The target is a Fic family protein from a Candidatus Woesearchaeota archaeon.

Target sequence, possibly a single domain: MLTKQDIIEVNKEFDKGRIVNEGSLDFAISSVRKTKDWVTQLAYILRAIIVDHVFEEGNKRTAAALFVGYCKVHKRAYDNYKLELLIRDLILKNITDIAEIRTRIKDAIV

Starting nanobody, numbered sequentially along the chain: EVQLQASGGGLVQAGGSLRLSCAASGRMIVFSTTAWFRQAPGKEREFVTAIKGLSGRTSYTDSVKGRFTISRDNAKNTVYLEMNSLKPEDTAVYYCATMRRRSGVSVEPESSYKYWGQGTQVTVSS

Co-folded model of the target and the binder:
Amino acid sequence: MLTKQDIIEVNKEFDKGRIVNEGSLDFAISSVRKTKDWVTQLAYILRAIIVDHVFEEGNKRTAAALFVGYCKVHKRAYDNYKLELLIRDLILKNITDIAEIRTRIKDAIV
Amino acid sequence: EVQLQASGGGLVQAGGSLRLSCAASGRMIVFSTTAWFRQAPGKEREFVTAIKGLSGRTSYTDSVKGRFTISRDNAKNTVYLEMNSLKPEDTAVYYCATMRRRSGVSVEPESSYKYWGQGTQVTVSS
Repeated sequence: MLTKQDIIEVNKEFDKGRIVNEGSLDFAISSVRKTKDWVTQLAYILRAIIVDHVFEEGNKRTAAALFVGYCKVHKRAYDNYKLELLIRDLILKNITDIAEIRTRIKDAIV
Repeated sequence: EVQLQASGGGLVQAGGSLRLSCAASGRMIVFSTTAWFRQAPGKEREFVTAIKGLSGRTSYTDSVKGRFTISRDNAKNTVYLEMNSLKPEDTAVYYCATMRRRSGVSVEPESSYKYWGQGTQVTVSS
């Protein structure tokens, strides 16, 4: 199960692991623990990191890495272009609805 | 807290095979480099093999290339070491470890590995 420390360590690949919005990260982790649906789990994580800006820097790359890791755990391929579009759209359109984020995640999975 | 459990060791004749397992909890190994080290009696602990985080790229010390294979099951959060064509020189306690942080080098020094399992004994008889 994905932990808060896992997310911090992934950000450290791109920046310092410095959290600037811990409340959103804690809520996302709590939400992950309430479901076994990994697409829903990933939706909460991407919303926190991208829309809520959990880290000082490297949020886009952190989100992308977590998406890829989830796909590897669940043995699913993904479309890299659609992953980039998902991340861009979350930012540009300020998408906060979990059901919509789930749909976009599914669109990026092959 | 990160915990690693190494298992699968035992006594085997030269030329035989064993499969070691390193089960992890408290951390998803898909995001971290995991390695096997070994320590023979009276010797320093030495690097054997590693599998890198997301890339899954593997590396091996020269003495085990072609005989040992590291692999990972991300869904089970477990790393495996398949050891074939075993030699008495492979006799050692085998440890699995995970890295705290990345570097640009292909083989990370032992000091880069923060979390260590208890070892499993591999004994290869003549």

Every structure and every reported effect here is computed rather than measured.

Is M28→K/R100→G affinity-enhancing, affinity-reducing or neutral? In the binder's CDR1, M28 rests against target M1, L2 and D6, while R100 in CDR3 sits near the like-charged target K12.

Result: Predicted to be strongly affinity-reducing, so the starting design remains the incumbent, the best so far. No reliable binding pose emerges. Lysine may suit the greasy M1 and L2 poorly, or glycine may leave CDR3 too flexible.

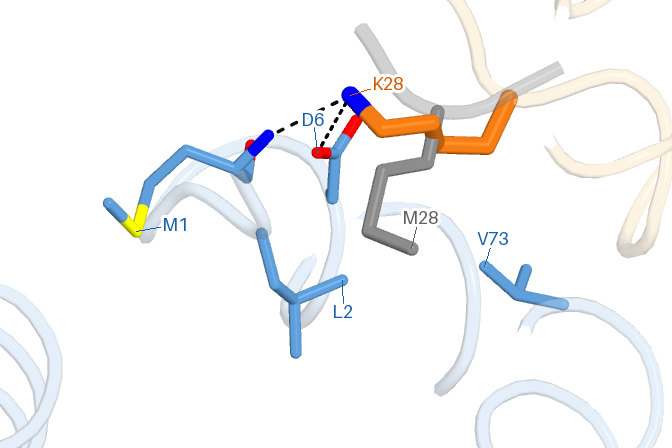
M28→K near target M1, L2 and D6, with the old side chain gray, the new one orange and target residues blue. These views use one predicted model apiece and draw its polar contacts as dashes; only those that persist from model to model count as bonds in the text.

What does G26→Y/F31→W/R102→G do to the interaction? In CDR1, G26 grazes target T3, and F31 nestles among target L2, V10, L66 and G69. R102 in CDR3 forms a salt bridge with target E13.

Result: It greatly loosens the predicted interaction, leaving no dependable pose. Tryptophan may be too bulky for that hydrophobic pocket, though the other mutations could contribute.

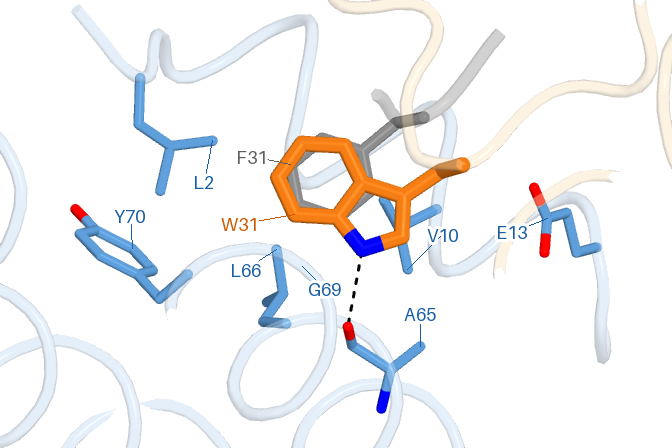
F31→W among target L2, V10, L66 and G69.

Is M28→D/V30→E/R102→Y harmful or helpful? Besides M28 by target M1, L2 and D6 and R102 on target E13, this changes CDR1's V30, which lies against target G69, K72 and V73.

Result: Very harmful, the prediction suggests. The candidate cannot be placed with confidence. Two acids replace hydrophobic contacts, and one could also repel target D6.

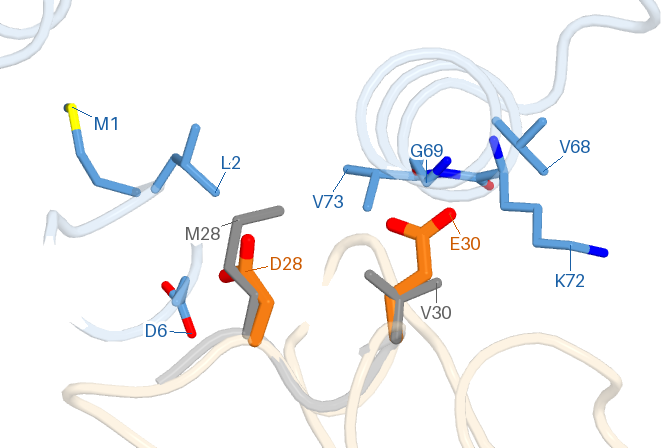
M28→D/V30→E laid onto the earlier pose, near target L2, D6, K72 and V73.

How would you classify R27→E/F31→Y? CDR1's R27 brushes target Q5, D6 and E9, and F31 occupies the hydrophobic pocket.

Result: Sharply affinity-reducing in the prediction. Y31 keeps the pocket contacts and hydrogen-bonds to the backbone of target L66, and binder R100 gains a salt bridge to target D6. However, binder M28 stops packing on target D6, and binder L54 leaves target V68. Placing E27 beside the acidic D6 is a plausible cost.

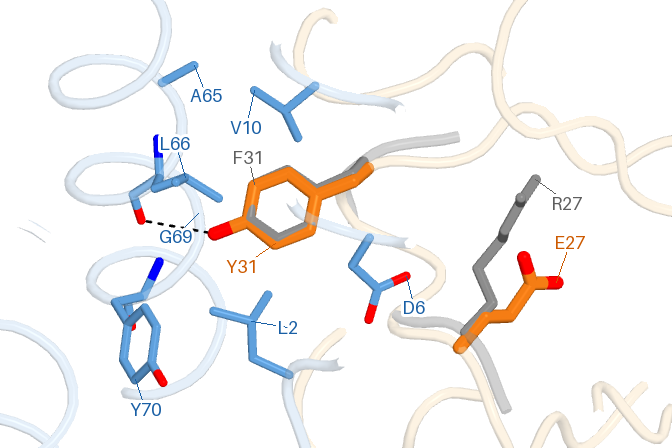
R27→E/F31→Y with target D6, V10, L66 and G69.

What happens to the interaction with L54→T/R102→K? L54 in CDR2 covers target A65 and V68, with a backbone hydrogen bond to target K72. R102 pairs with target E13.

Result: It is predicted to loosen. T54 keeps the backbone bond but loses the packing, and K102 merely skims target K12, with no salt bridge. Either loss could account for the drop.

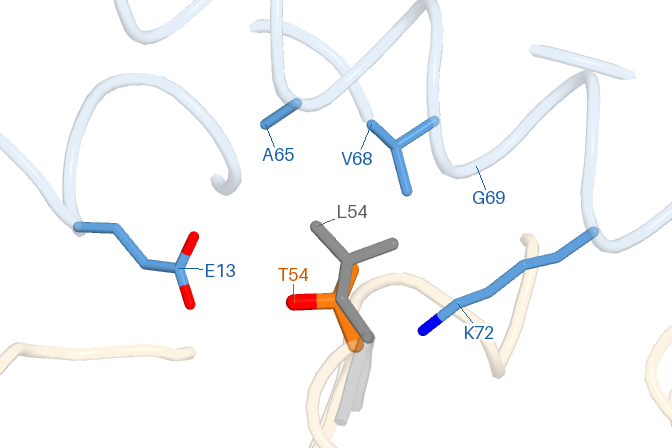
L54→T beside target A65, V68 and K72.

Does R27→K/M28→H/F31→L hurt or help? These CDR1 residues respectively brush target Q5, D6 and E9, lie against target M1, L2 and D6, and fill the pocket by target V10 and L66.

Result: It is expected to hurt badly, and no convincing pose is found. Leucine may underfill the pocket, and histidine is more polar than methionine, but neither is tested alone.

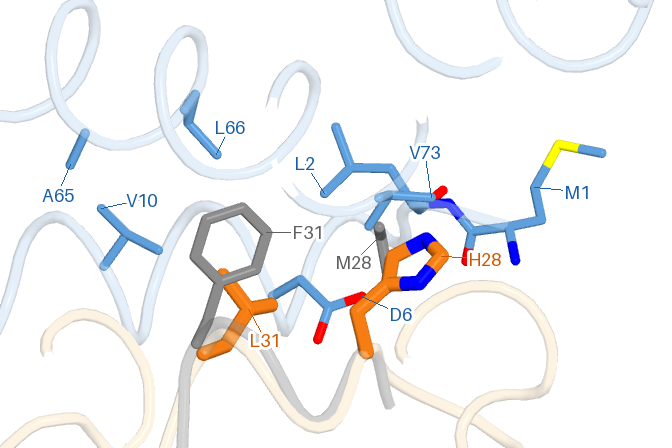
M28→H/F31→L laid onto the earlier pose, near target M1, L2, V10 and L66.

Does V30→E/F31→P/L54→P enhance affinity, reduce it or leave it unchanged? Together, these binder residues cover the target helix from A65 to V73.

Result: Predicted affinity falls steeply, with no trustworthy pose. Three hydrophobic contacts change at once, and the prolines may also distort their loops.

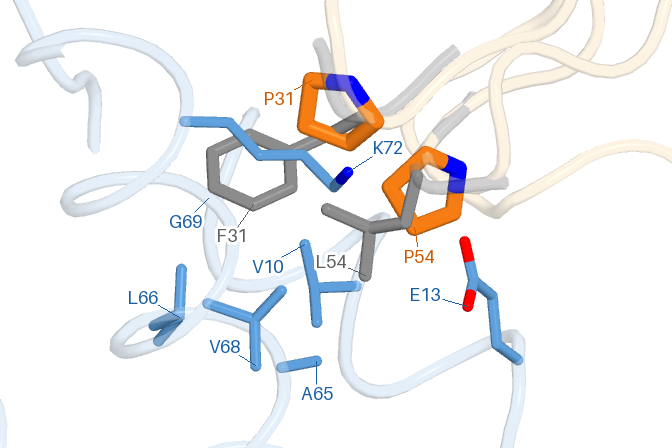
F31→P/L54→P laid onto the earlier pose, by target A65, L66, V68 and G69.

How does S32→A/R57→S affect the interaction? Neither S32 in CDR1 nor R57 in CDR2 makes lasting contact with the target.

Result: Nothing notable; the predicted interaction holds, and the incumbent stays. The replacements do not engage the target either, which probably explains the indifference.

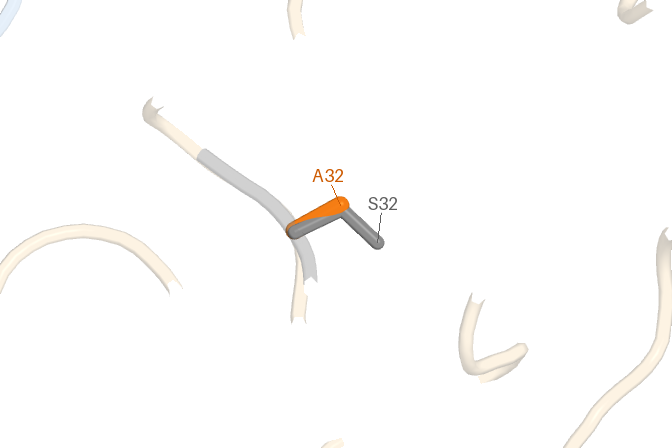
S32→A, with no target residue close enough to draw.

Is R27→L/R100→Y harmful or helpful? Binder R27 lightly touches target Q5, D6 and E9, and binder R100 lies near target K12.

Result: Helpful, according to the prediction, and this candidate becomes the incumbent. Y100 packs against target D6 and E9 and hydrogen-bonds to D6, while L27 only grazes D6. Trading a charge repulsion for a fitted ring is a likely benefit, although the mutations are not separated.

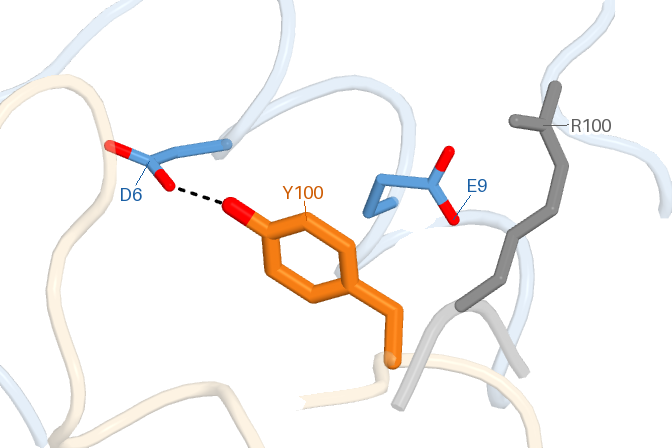
R100→Y beside target D6 and E9.

Is L27→K/F31→I affinity-enhancing, affinity-reducing or neutral? Binder L27 skims target D6, and F31 sits among target L2, V10, L66 and G69.

Result: Predicted to be heavily affinity-reducing, with the pose left uncertain. Branched isoleucine may fit this pocket less well than a flat ring, though lysine could share the blame.

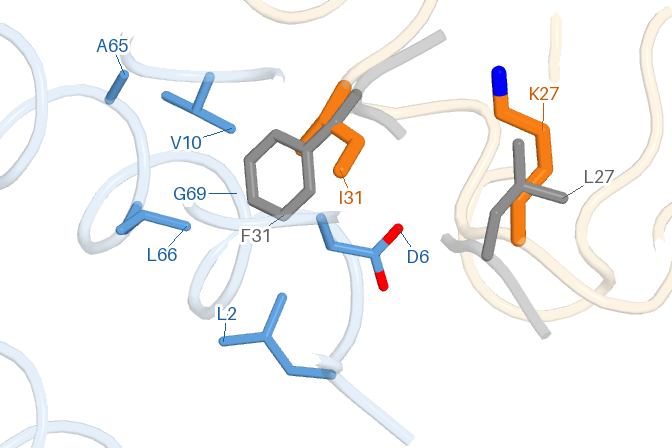
L27→K/F31→I with target D6, V10, L66 and G69.

What does L54→W/R102→N do to the interaction? In the incumbent, L54 contacts target A65, V68 and K72, while R102 now only brushes target E13.

Result: It loosens the modelled interaction. N102 hydrogen-bonds to target E13, but W54 packs only on target A65, and binder V30 loses target V73. Binder R72 also nears the like-charged target K72. The large ring may be shifting the fit.

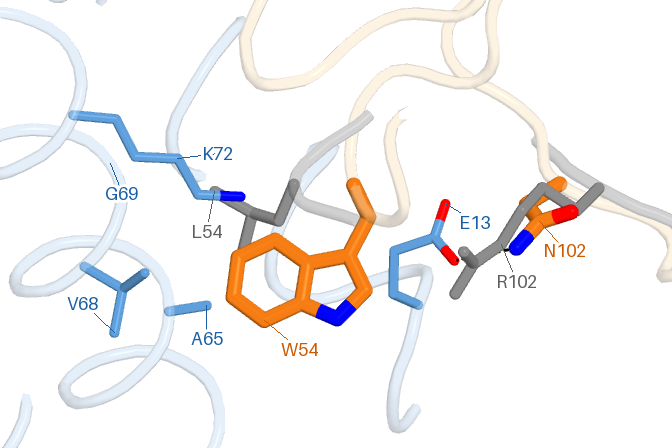
L54→W/R102→N near target E13, A65, V68 and K72.

Does V30→Y/R102→Y hurt or help? Binder V30 lies against target G69, K72 and V73, and R102 grazes target E13.

Result: It is predicted to hurt greatly, and no firm pose remains. A tyrosine may be too large where valine sits so close to the helix, but the CDR3 change could matter too.

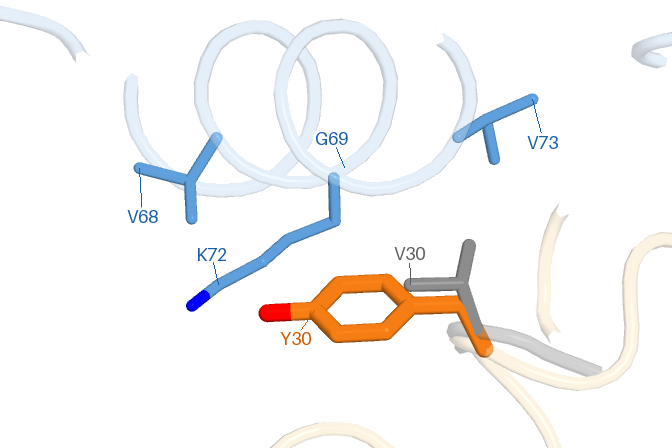
V30→Y by target G69, K72 and V73.

How would you classify G26→Y/L27→D/L54→F? Binder G26 and L27 skim target T3 and D6 respectively, and L54 rests on target A65, V68 and K72.

Result: Strongly affinity-reducing in the prediction, without a reliable pose. The candidate combines two possible liabilities: an acid near target D6 and a rigid ring at binder position 54.

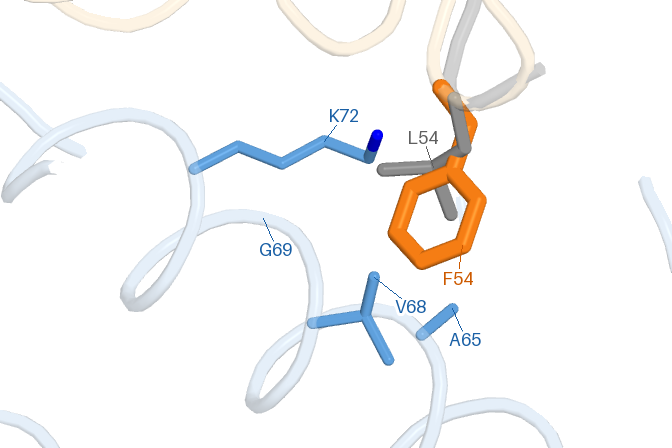
L54→F laid onto the earlier pose, beside target A65, V68 and K72.

What happens to the interaction with L54→R/R102→T? Binder L54 contacts target A65, V68 and K72, and R102 lightly touches target E13.

Result: The predicted interaction holds about level, so the incumbent stays. T102 makes no steady contact, but R54 packs on target A65 and reaches E13 for a salt bridge. That may offset the lost V68 contact and the approach of binder R72 to target K72.

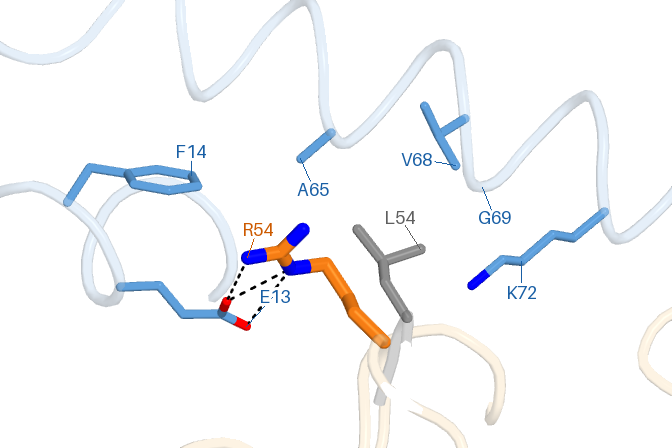
L54→R among target E13, A65, V68 and K72.

Is L27→P/L54→E harmful or helpful? Binder L27 grazes target D6, and L54 lies on target A65, V68 and K72.

Result: Very harmful, as modelled. P27 still grazes target D6. E54 forms a salt bridge with target K72 but gives up the hydrophobic packing, and binder R72 again nears K72. The bridge apparently cannot repay these costs, and proline may also strain CDR1.

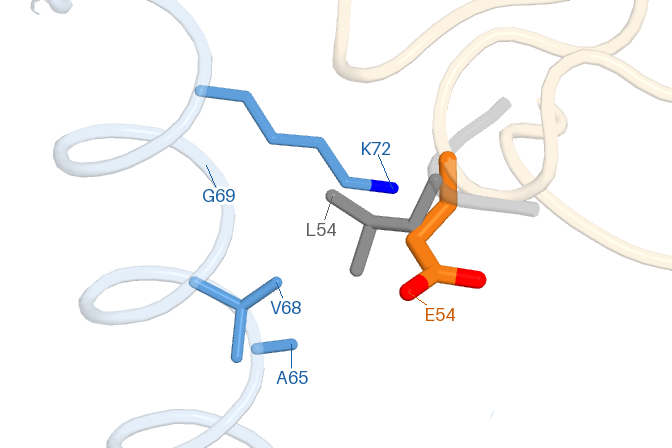
L54→E beside target A65, V68 and K72.

Does R101→S/S103→R/S112→N enhance affinity, reduce it or leave it unchanged? In CDR3, R101 is close to the like-charged target K12, while S103 and S112 have no steady target contacts.

Result: Predicted affinity rises, and this candidate is the new incumbent. S101 brushes target E13, and N112 makes no lasting contact. Relieving the K12 repulsion may help, but R103 introduces another near target R61, so the contacts do not fully explain the gain.

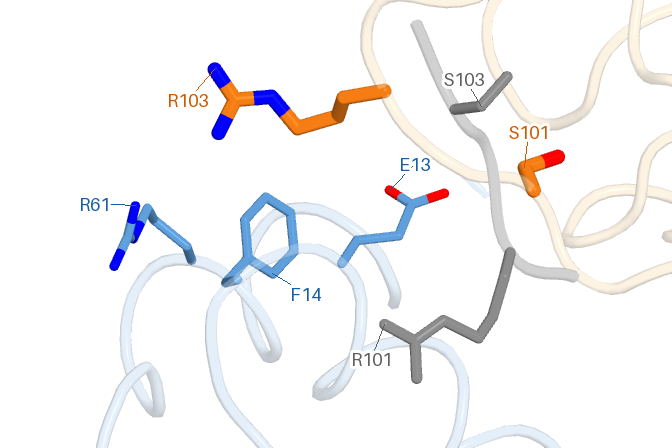
R101→S/S103→R near target E13, F14 and R61, with the old binder laid onto the new pose.

How does L27→M/R102→M affect the interaction? Binder L27 and R102 make only glancing contact with target D6 and E13, respectively.

Result: It tightens the predicted interaction, and the candidate takes over as incumbent. M27 still only skims target D6, but M102 packs against target V10, E13 and F14 and makes a backbone hydrogen bond to E13. Binder R103 also bonds to the E13 backbone. Methionine's flexible, nonpolar chain probably suits this patch, though it is not tested alone.

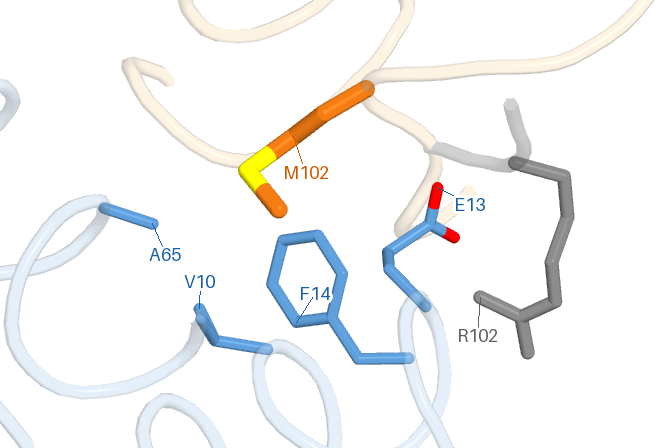
R102→M by target V10, E13 and F14, with the old binder laid onto the new pose.

Does G26→Y/F31→Y hurt or help? Binder G26 brushes target T3, and F31 packs against target V10, L66 and G69.

Result: Neither, the prediction suggests, so the incumbent stays. Y26 still only brushes target T3, while Y31 keeps the packing and adds a hydrogen bond to the backbone of target L66. Both are tolerated here, so their earlier setbacks may reflect the accompanying mutations or the different background.

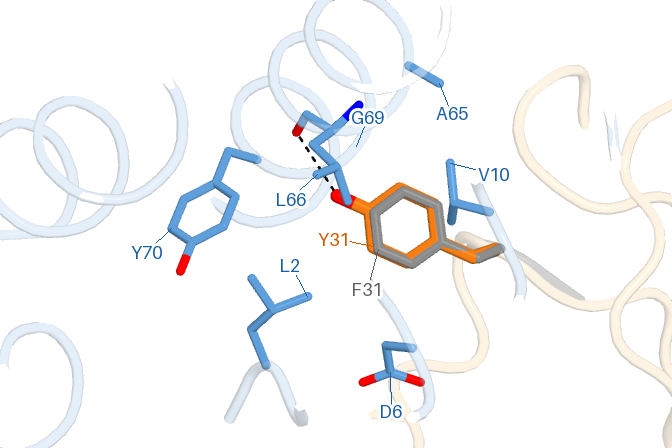
F31→Y among target V10, L66 and G69.

The best design carries R27→M/R100→Y/R101→S/R102→M/S103→R/S112→N. It has a confidently modelled interface and is predicted to bind far better than the start.

Final sequence: EVQLQASGGGLVQAGGSLRLSCAASGMMIVFSTTAWFRQAPGKEREFVTAIKGLSGRTSYTDSVKGRFTISRDNAKNTVYLEMNSLKPEDTAVYYCATMYSMRGVSVEPESNYKYWGQGTQVTVSS

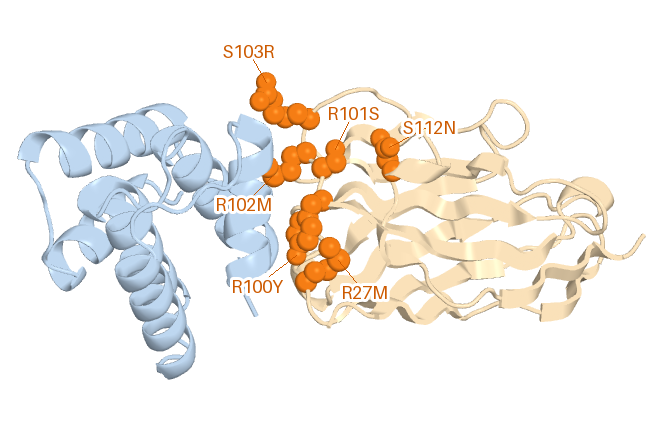
The final complex, with the target pale blue, the binder pale orange and the side chains that differ from the start as orange spheres.

The predictions favor keeping a hydrophobic core on the binder: M28 against target M1, L2 and D6; small V30 against target G69, K72 and V73; and phenylalanine or tyrosine at 31 against target V10, L66 and G69. Position 54 suits leucine over target A65 and V68, with arginine a tolerated alternative. Framework N74 adds contact with target K72 and V73.

In CDR3, they favor tyrosine at 100 against target Q5, D6 and E9, serine at 101 in place of a positive charge near target K12, and methionine at 102 over target V10, E13 and F14, with R103 bonding to target E13. Leucine or methionine serves at binder position 27.

They disfavor candidates with acids at binder positions 27, 28, 30 or 54, large rings at 30 or 54, prolines in the contacting loops, or tryptophan or aliphatic residues at 31. Because these mutations all came in combinations, each warning is an inference, but good packing generally appears to count for more here than an added salt bridge.